Biochemist: The target is an HTH araC/xylS-type domain-containing protein.

Target sequence: MSPGLRPWIAGASVIRPDERRALVHPPDAATALVFRAAAEDGRDGRLTVVGPRTRASYFPGKRLRLCVRLRLSPGAAGVLLGVPVRALVDRAVPLADLWGAAGDRLERDLGRAGPDPFRVLRRIETELAPRIAARTTADAGRDRLLRAAARALAPRPRSEPVAAVARRLAVSERHLREVFTDGVGLSPKRFARIERVRTVLAHAGDGRFAQVAALTGYYDQSHMTADFHSLMGVPPGAFFSGRLPAPRPCQPV

Starting minibinder sequence: MADEVISLDGDIPIFLDPETGKLTIYVNGVIEDEKSDESPTDIAEKVYNGDKSPVKAITKEFK

The predicted pose of the binder on its target:
Amino acid sequence: MSPGLRPWIAGASVIRPDERRALVHPPDAATALVFRAAAEDGRDGRLTVVGPRTRASYFPGKRLRLCVRLRLSPGAAGVLLGVPVRALVDRAVPLADLWGAAGDRLERDLGRAGPDPFRVLRRIETELAPRIAARTTADAGRDRLLRAAARALAPRPRSEPVAAVARRLAVSERHLREVFTDGVGLSPKRFARIERVRTVLAHAGDGRFAQVAALTGYYDQSHMTADFHSLMGVPPGAFFSGRLPAPRPCQPV
Amino acid sequence: MADEVISLDGDIPIFLDPETGKLTIYVNGVIEDEKSDESPTDIAEKVYNGDKSPVKAITKEFK
């Protein structure tokens, strides 16, 4: 069960937020399934698909008792959800908009499990398992290509150039860009920029900004500052001092 | 109720306390040796119940 799901599931999160604190959603190249409930019993829970986010979003505190997220691996969302991932970029939609009655049934099942976040996660995984099992051998090759390309484009500490990735994976650059953009919803360049900024957030405080830039695969601090500002909406100095853009209302669903 | 955050493998929860100006970033990663046969859900449950052995968990605070 778990081994069959591992290539498709990038991560899991359980959050019980404090409504007094504002929320920052960083840019994120992954699509996620998110269950959010404000009531302690979980009966009001909503199940959404959150597509890739190309820029940070800033929200006021939310009245939530539980937020459960299941992050999908690169290339998995289109396959598992039955939609082009590009249609999900910078969007959050109810799962029922994509799955109809099956989405509504899953949402209700999660509401009944809602006090226990791990029953929620396991129920989602159970729903995904038959969809994964339906993949063909030809599908598996494309899935492996996408995941390998995503790993190579992420900083480690430096991303591989697209040309080098294509050569190593024995595909043309054009084919790699087409398959990657179709499966991930983002160009390889845009994916890599998002991953670098997320790595800056993960290494923040490990040193001065020049050291962080070097650790995270930027040419220099100036390059890091420009990318961070572009994707986060403020420069790193302002962000880490808590001087954030004005929050916007929470998106519906 | 206080924040309770378990986040594995690349999710980065970020909060700002508007009264103090404190920014909190949660950075959690699964230790490679500990995740051989366990699902992300199984690992998250261990951490939630106080067993942090399978993860490198870092909370970063800025003021």
């Amino acid at each position: 069960m778990s081994p069959g799901l591992r290539p498709w599931i990038a991560g899991a999160s359980v959050i019980r937020p404090d409504e007094r604190r504002a929320l920052v959603h960083p840019p994120d190249a992954a699509t996620a399934l998110v269950f959010r409930a404000a009531a302690e019993d979980g009966r009001d829970g909503r199940l959404t698909v959150v597509g890739p986010r190309t820029r940070a979003s800033y929200f006021p505190g939310k009245r939530l008792r539980l937020c459960v997220r299941l992050r999908l691996s690169p290339g998995a969302a289109g396959v598992l959800l039955g939609v082009p991932v590009r249609a999900l970029v910078d969007r959050a939609v109810p799962l029922a908009d994509l799955w109809g009655a099956a989405g509504d049934r899953l949402e209700r099942d999660l509401g009944r499990a809602g006090p226990d976040p791990f029953r929620v996660l396991r129920r989602i995984e159970t729903e995904l398992a038959p969809r994964i099992a339906a993949r063909t051998t030809a599908d598996a090759g494309r899935d492996r290509l996408l995941r390998a390309a995503a790993r190579a484009l992420a900083p480690r500490p430096r991303s591989e150039p697209v040309a080098a990735v294509a050569r190593r994976l024995a595909v043309s650059e054009r084919h790699l860009r087409e398959v990657f953009t179709d499966g991930v919803g983002l160009s390889p360049k845009r994916f890599a920029r998002i991953e670098r900024v997320r790595t800056v957030l993960a290494h923040a405080g490990d040193g001065r900004f020049a050291q962080v830039a070097a650790l995270t695969g930027y040419y220099d601090q100036s390059h890091m500052t420009a990318d961070f500002h572009s994707l986060m909406g403020v420069p790193p100095g302002a962000f880490f001092s808590g001087r954030l853009p004005a929050p916007r209302p929470c998106q519906p669903v | 109720m206080a924040d309770e955050v378990i986040s594995l493998d690349g999710d980065i929860p970020i909060f700002l306390d508007p009264e103090t100006g404190k920014l909190t970033i949660y950075v959690n990663g699964v230790i490679e040796d500990e995740k051989s046969d366990e699902s992300p859900t199984d690992i998250a449950e261990k951490v939630y119940n106080g067993d942090k052995s399978p993860v490198k968990a870092i909370t970063k605070e800025f003021k």

Structural biologist: All structures and binding effects here are computed predictions, not experimental measurements.

Biochemist: What does Ile14Phe do to the binder?

Structural biologist: Predicted binding is greatly reduced. Ile14, on the binder's second strand, pairs its backbone with target Val24 and nestles against Val24, Pro26, Leu201 and Phe239. With phenylalanine, the binder cannot be placed reliably. The rigid ring may be too large for this hydrophobic site.

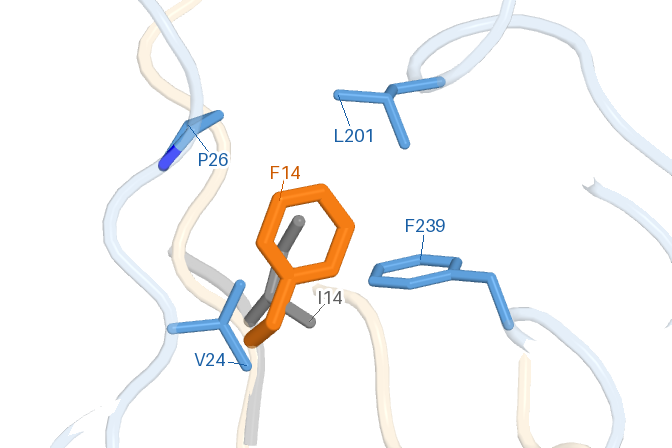
Ile14Phe beside target Val24, Pro26, Leu201 and Phe239, with the old side chain gray, the new one orange and target residues blue. The close-ups each come from a single predicted structure, whose polar contacts are dashed; the text counts only contacts that most of the models share.

Biochemist: What about Met1His, Asp37Gln and Lys60Phe together?

Structural biologist: Predicted binding is essentially unchanged. Binder Met1 and Asp37 only graze the target, and their replacements make no lasting contact. Lys60 trades hydrogen bonds to the target backbone and a salt bridge with Asp206 for phenylalanine packing against target Ala204 and Phe240, perhaps an even exchange.

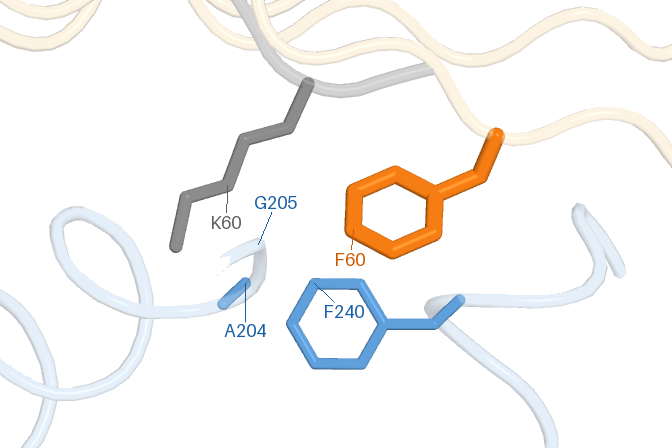
Lys60Phe near target Ala204, Gly205 and Phe240, with the old binder overlaid on the new pose.

Biochemist: And Ile6Glu, Asp17Trp and Leu23Val?

Structural biologist: The calculation disfavors this variant. Binder position 6 still pairs with target Val14, and position 17 still meets target Arg21. The shorter Val23, however, hardly reaches target Phe239 and Phe240, where leucine rests. Lost hydrophobic packing is plausible, though no substitution is isolated.

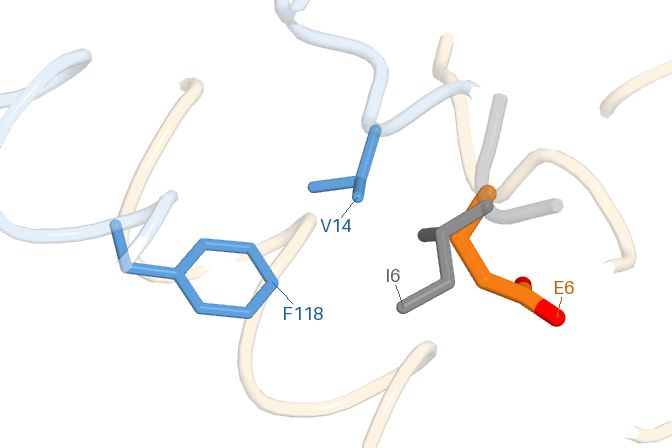
Ile6Glu with target Val14 and Phe118.

Biochemist: How do Met1Gly, Ile14Glu and Phe62Leu fare?

Structural biologist: They are predicted to destabilize the complex severely, leaving no trustworthy arrangement to inspect. Burying a carboxylate in the nonpolar site of binder Ile14 would probably be costly, although the other substitutions may contribute.

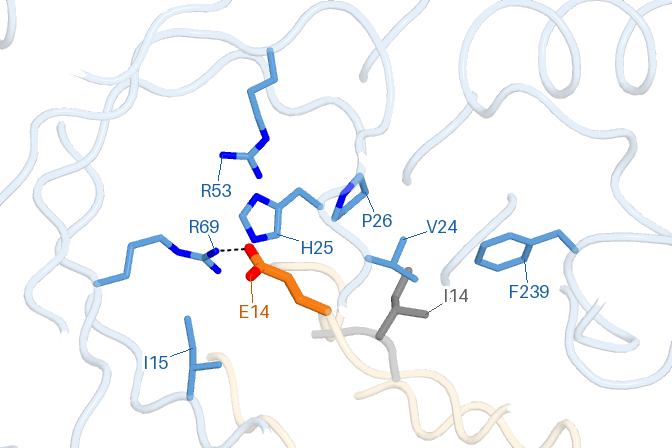
Ile14Glu amid target residues including Val24, Pro26 and Phe239.

Biochemist: What happens with Leu16Pro and Phe62Ile?

Structural biologist: Predicted binding is reduced. Proline keeps contact with target Leu244 but lacks an amide hydrogen, and the backbone hydrogen bond to target Ala22 disappears. Binder Ile62 retains target Ala204 while losing Gly205 and Phe240. Broken strand pairing is a likely cause, but this variant cannot separate the two.

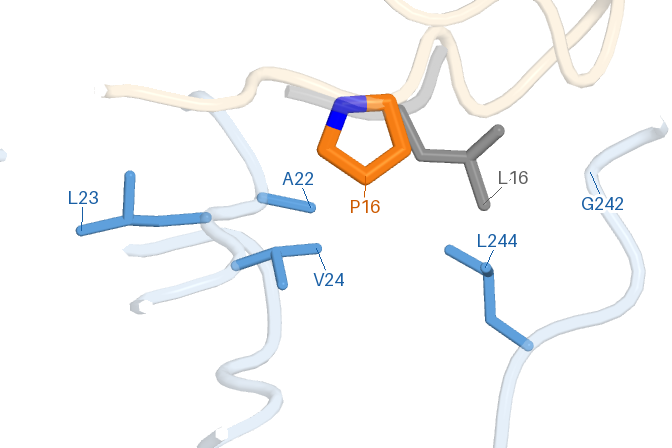
Leu16Pro with target Ala22, Leu23, Val24 and Leu244.

Biochemist: Does Ser7Thr matter?

Structural biologist: The calculation is indifferent to it. Binder Ser7 hydrogen-bonds to target Ser13, whereas threonine only brushes Ala12 and Ser13. That bond therefore seems dispensable.

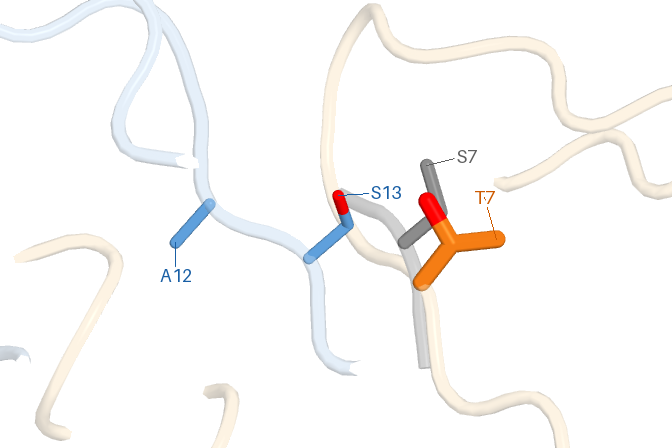
Ser7Thr beside target Ala12 and Ser13.

Biochemist: What about Leu16Glu alone?

Structural biologist: It is predicted to destabilize the complex. Glutamate preserves both the backbone bond to target Ala22 and the contact with Leu244, while binder Asp17 loses its packing against target Arg21. A charged group is probably a poorer neighbor for the target's leucine.

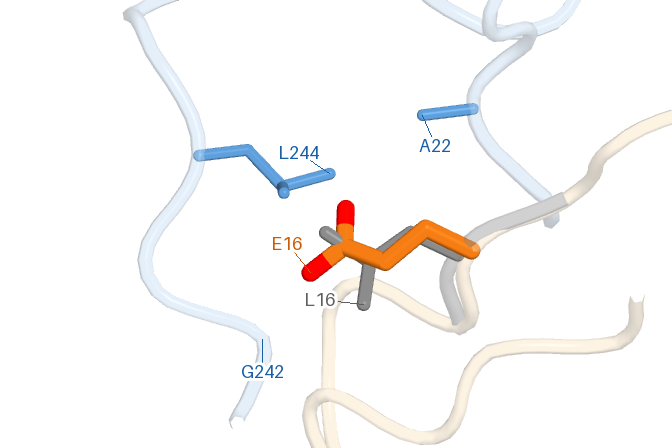
Leu16Glu with target Ala22, Gly242 and Leu244.

Biochemist: And Leu16Glu combined with Leu8Val and Ile14Leu?

Structural biologist: Predicted binding is sharply reduced, and the binder's placement becomes uncertain. The original residues pair with the target backbone at Ala22, Ala12 and Val24. The drop exceeds that of Leu16Glu alone, suggesting that at least one of the conservative substitutions also hurts.

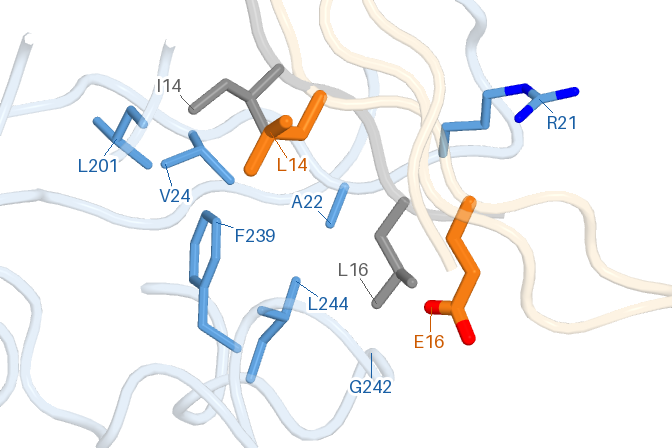
Ile14Leu and Leu16Glu among target residues including Ala22, Val24, Phe239 and Leu244.

Biochemist: What does Asp9Gly do?

Structural biologist: It leaves predicted binding about the same. This binder loop aspartate only skims target Ala10, Gly11 and Arg71. Glycine gains a backbone hydrogen bond to Arg71, possibly offset by binder Asp3 and Asp17 no longer packing against target Arg21.

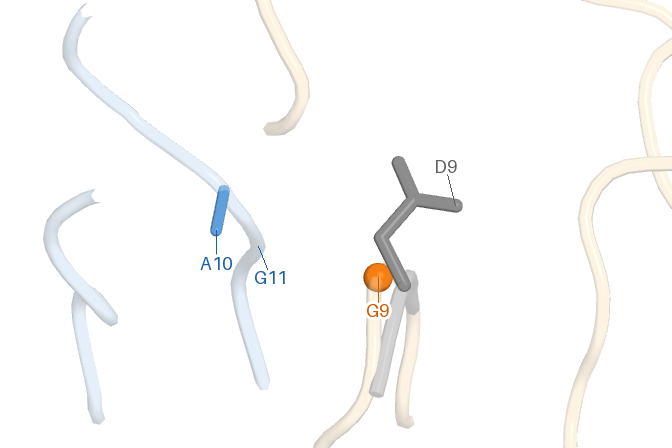
Asp9Gly beside target Ala10 and Gly11.

Biochemist: And Asp3Leu?

Structural biologist: Predicted binding is again unchanged. Leucine still lies against target Pro17 and Arg21 but gives up the salt bridge to Arg21 and the hydrogen bond to Asp18. Binder Ser39 and Thr41 gain hydrogen bonds to target Glu125, which may compensate.

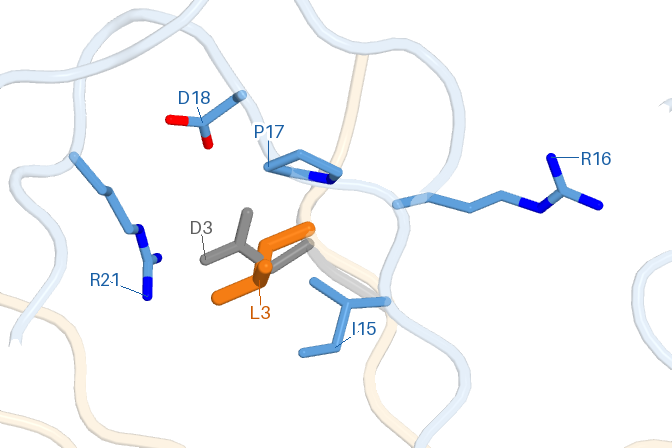
Asp3Leu with target Pro17, Asp18 and Arg21.

Biochemist: How does Val5Ile with Ile14Phe compare?

Structural biologist: It is strongly disfavored by the calculation, so the starting design remains the running best. Binder Val5 normally touches target Ile15, but this variant yields no dependable complex. The result resembles Ile14Phe alone, pointing again to the ring.

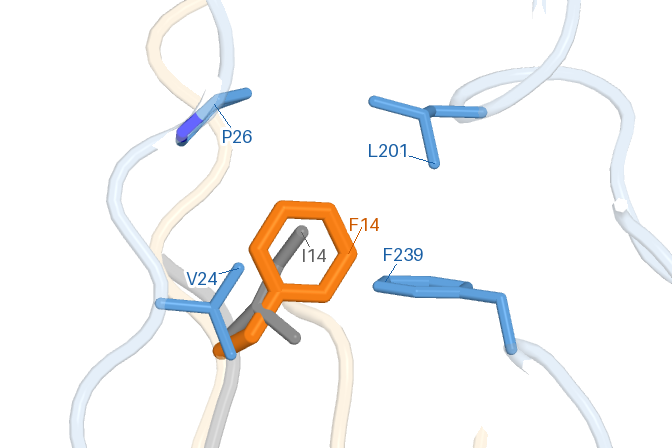
Ile14Phe with target Val24, Pro26, Leu201 and Phe239.

Biochemist: What about Asp9Asn, Leu16Tyr and Pro40Val?

Structural biologist: Predicted binding is improved, and this becomes the running best. Binder Asn9 hydrogen-bonds to target Ala10 and Arg71. Tyr16 keeps the contacts with target Ala22 and Leu244 and adds a hydrogen bond to the Gly242 backbone; tyrosine offers both a packing surface and a polar tip. Val40, in the binder's helix, meets target Gly11 and Ala12 where proline meets Ile9. Any of the three could be responsible.

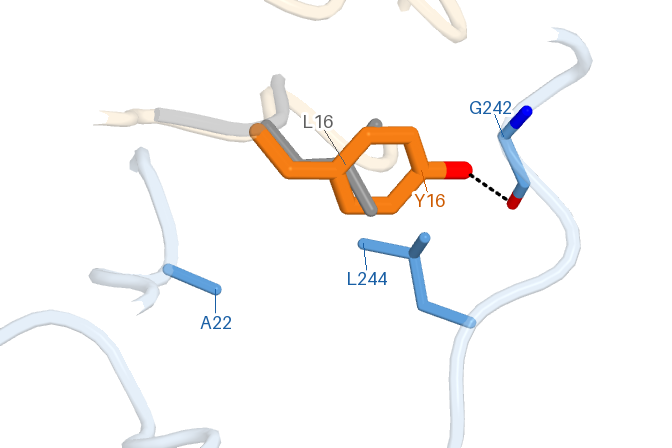
Leu16Tyr with target Ala22, Gly242 and Leu244.

Biochemist: On that background, what does Glu45Pro do?

Structural biologist: It reduces predicted binding. Binder Glu45 leans on target Phe118 and forms a salt bridge with Arg122, and proline does neither. It may also distort the helix, and binder Asn9 and Glu38 lose hydrogen bonds to the target.

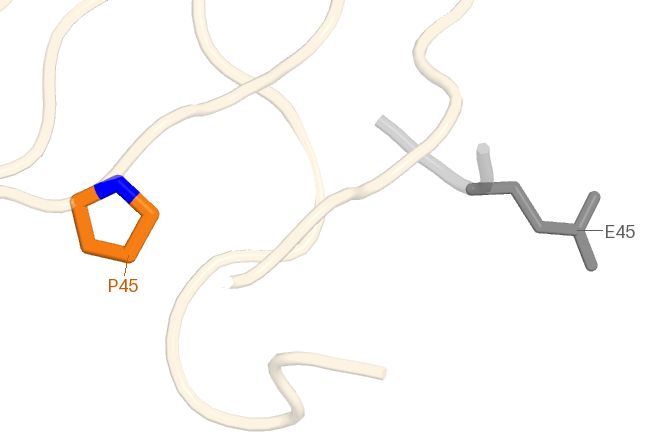
Glu45Pro, with the old binder overlaid on the new pose.

Biochemist: And Asn28Pro with Ile58Leu?

Structural biologist: The calculation favors the pair, and both join the running best. Neither loop position holds a steady target contact before or after. Elsewhere, binder Ile12 and Tyr16 gain packing against target Leu201 and Ala22, respectively, while binder Phe62 leaves target Phe240. The effect may be indirect; the contacts do not settle it.

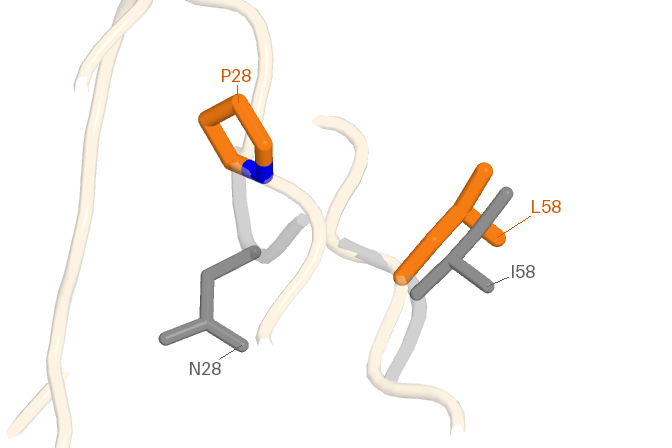
Asn28Pro and Ile58Leu in the binder.

Biochemist: What comes of Thr41Phe?

Structural biologist: Predicted binding is reduced. Binder Thr41 sits against target Phe118, Leu121 and Arg122 and hydrogen-bonds to Glu125. Phenylalanine reaches target Met1, Ile9 and Leu70 but forfeits that bond and the Phe118 and Arg122 contacts. A small polar residue seems to fit better.

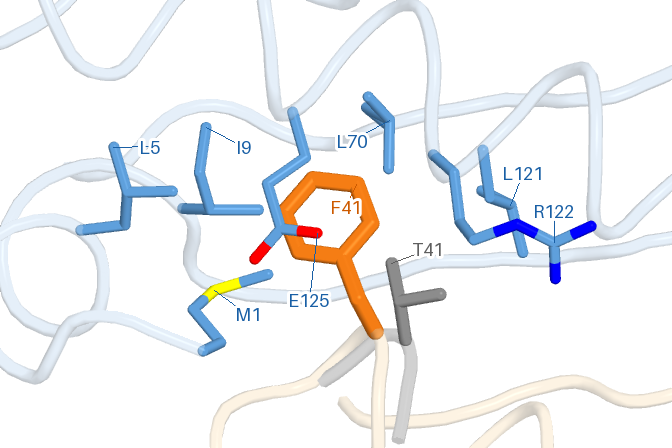
Thr41Phe among target residues including Ile9, Leu70, Leu121 and Glu125.

Biochemist: What about Phe62Ile by itself?

Structural biologist: It is predicted to stabilize the complex and is carried forward. Isoleucine keeps target Ala204 and loses Gly205, which hardly explains the gain. Farther away, binder Met1 and Thr41 gain backbone hydrogen bonds to target Asp18 and Glu125, while other contacts lapse. This suggests proline was the liability in the earlier pairing with Leu16Pro, though the background differs.

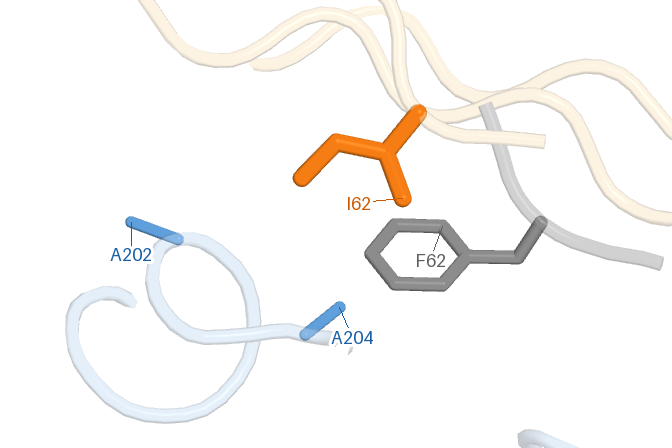
Phe62Ile near target Ala202 and Ala204, with the old binder overlaid on the new pose.

Biochemist: How about Phe15Leu, Ser39Tyr and Tyr48Val?

Structural biologist: Together they reduce predicted binding. Binder Leu15 keeps target Arg21 and Leu23 but loses Ile15. Tyr39 adds packing against target Leu5 and Glu125, and binder Val48 still touches target Phe118. Binder Glu4 also loses its backbone pairing with target Arg16, so the strand interface may loosen, but blame cannot be assigned.

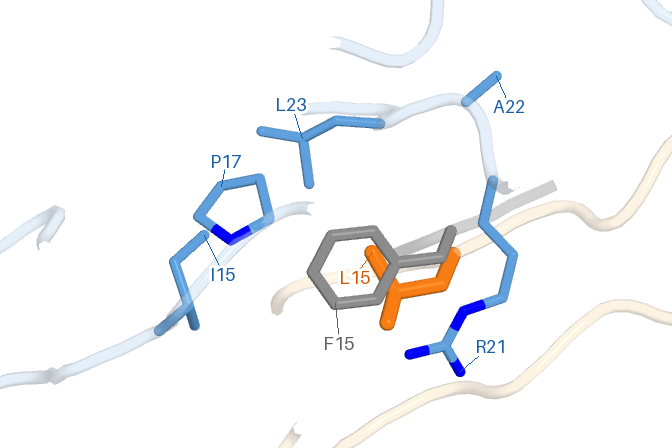
Phe15Leu with target Ile15, Arg21 and Leu23.

Biochemist: And Val40Lys with Thr41Trp?

Structural biologist: That variant is predicted to destabilize the complex greatly. Lysine abandons valine's contacts with target Ile9, Gly11 and Ala12. Tryptophan touches target Met1, Ala12, Phe118 and Leu121 but loses the hydrogen bonds to Glu125. Bulk at binder position 41 again looks unwelcome, and charge at position 40 may compound it.

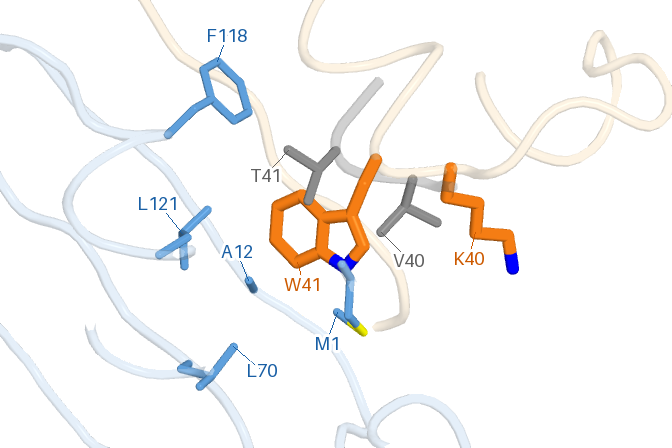
Val40Lys and Thr41Trp near target Met1, Ala12, Phe118 and Leu121, with the old binder overlaid on the new pose.

Biochemist: Which design comes out best overall?

Structural biologist: The one carrying Asp9Asn, Leu16Tyr, Asn28Pro, Pro40Val, Ile58Leu and Phe62Ile. Its predicted binding is greatly improved over the start, and its interface is modelled with confidence.

Final sequence: MADEVISLNGDIPIFYDPETGKLTIYVPGVIEDEKSDESVTDIAEKVYNGDKSPVKALTKEIK

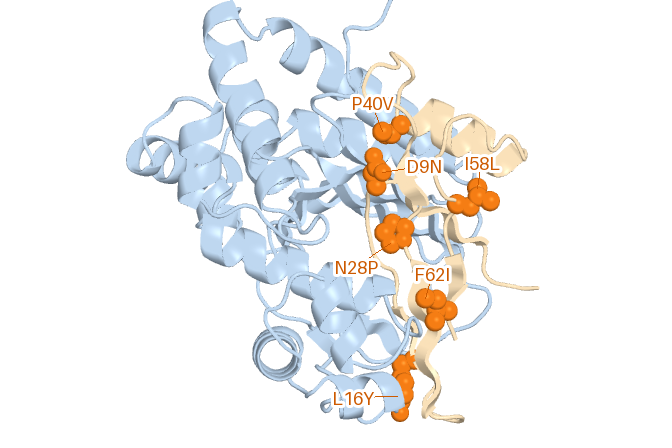
The final complex, with the target pale blue, the binder pale orange and substituted side chains as orange spheres.

Biochemist: So what does this target want from a binder?

Structural biologist: The predictions favor backbone pairing along two strands: binder positions 4, 6 and 8 with target Arg16, Val14 and Ala12, and positions 14 and 16 with target Val24 and Ala22. Isoleucine is preferred at 14, where every variant with a replacement fares far worse. Position 16 appears to suit an uncharged residue that packs well and keeps its amide hydrogen, such as leucine or tyrosine. Binder Phe15 covers target Ile15, and binder Leu23 covers target Phe239 and Phe240, though neither is tested alone.

On the binder's helix, the favored design has a compact nonpolar residue at 40, threonine at 41 bonding to target Glu125, and glutamate at 45 facing target Arg122. At binder position 62, isoleucine is favored over phenylalanine, while positions 3, 7 and 9 tolerate the substitutions tried. The calculations argue against an aromatic ring at 14 or 41, negative charge at 16 and proline at 45, and, less certainly, against proline at 16 and charge at 14 or 40.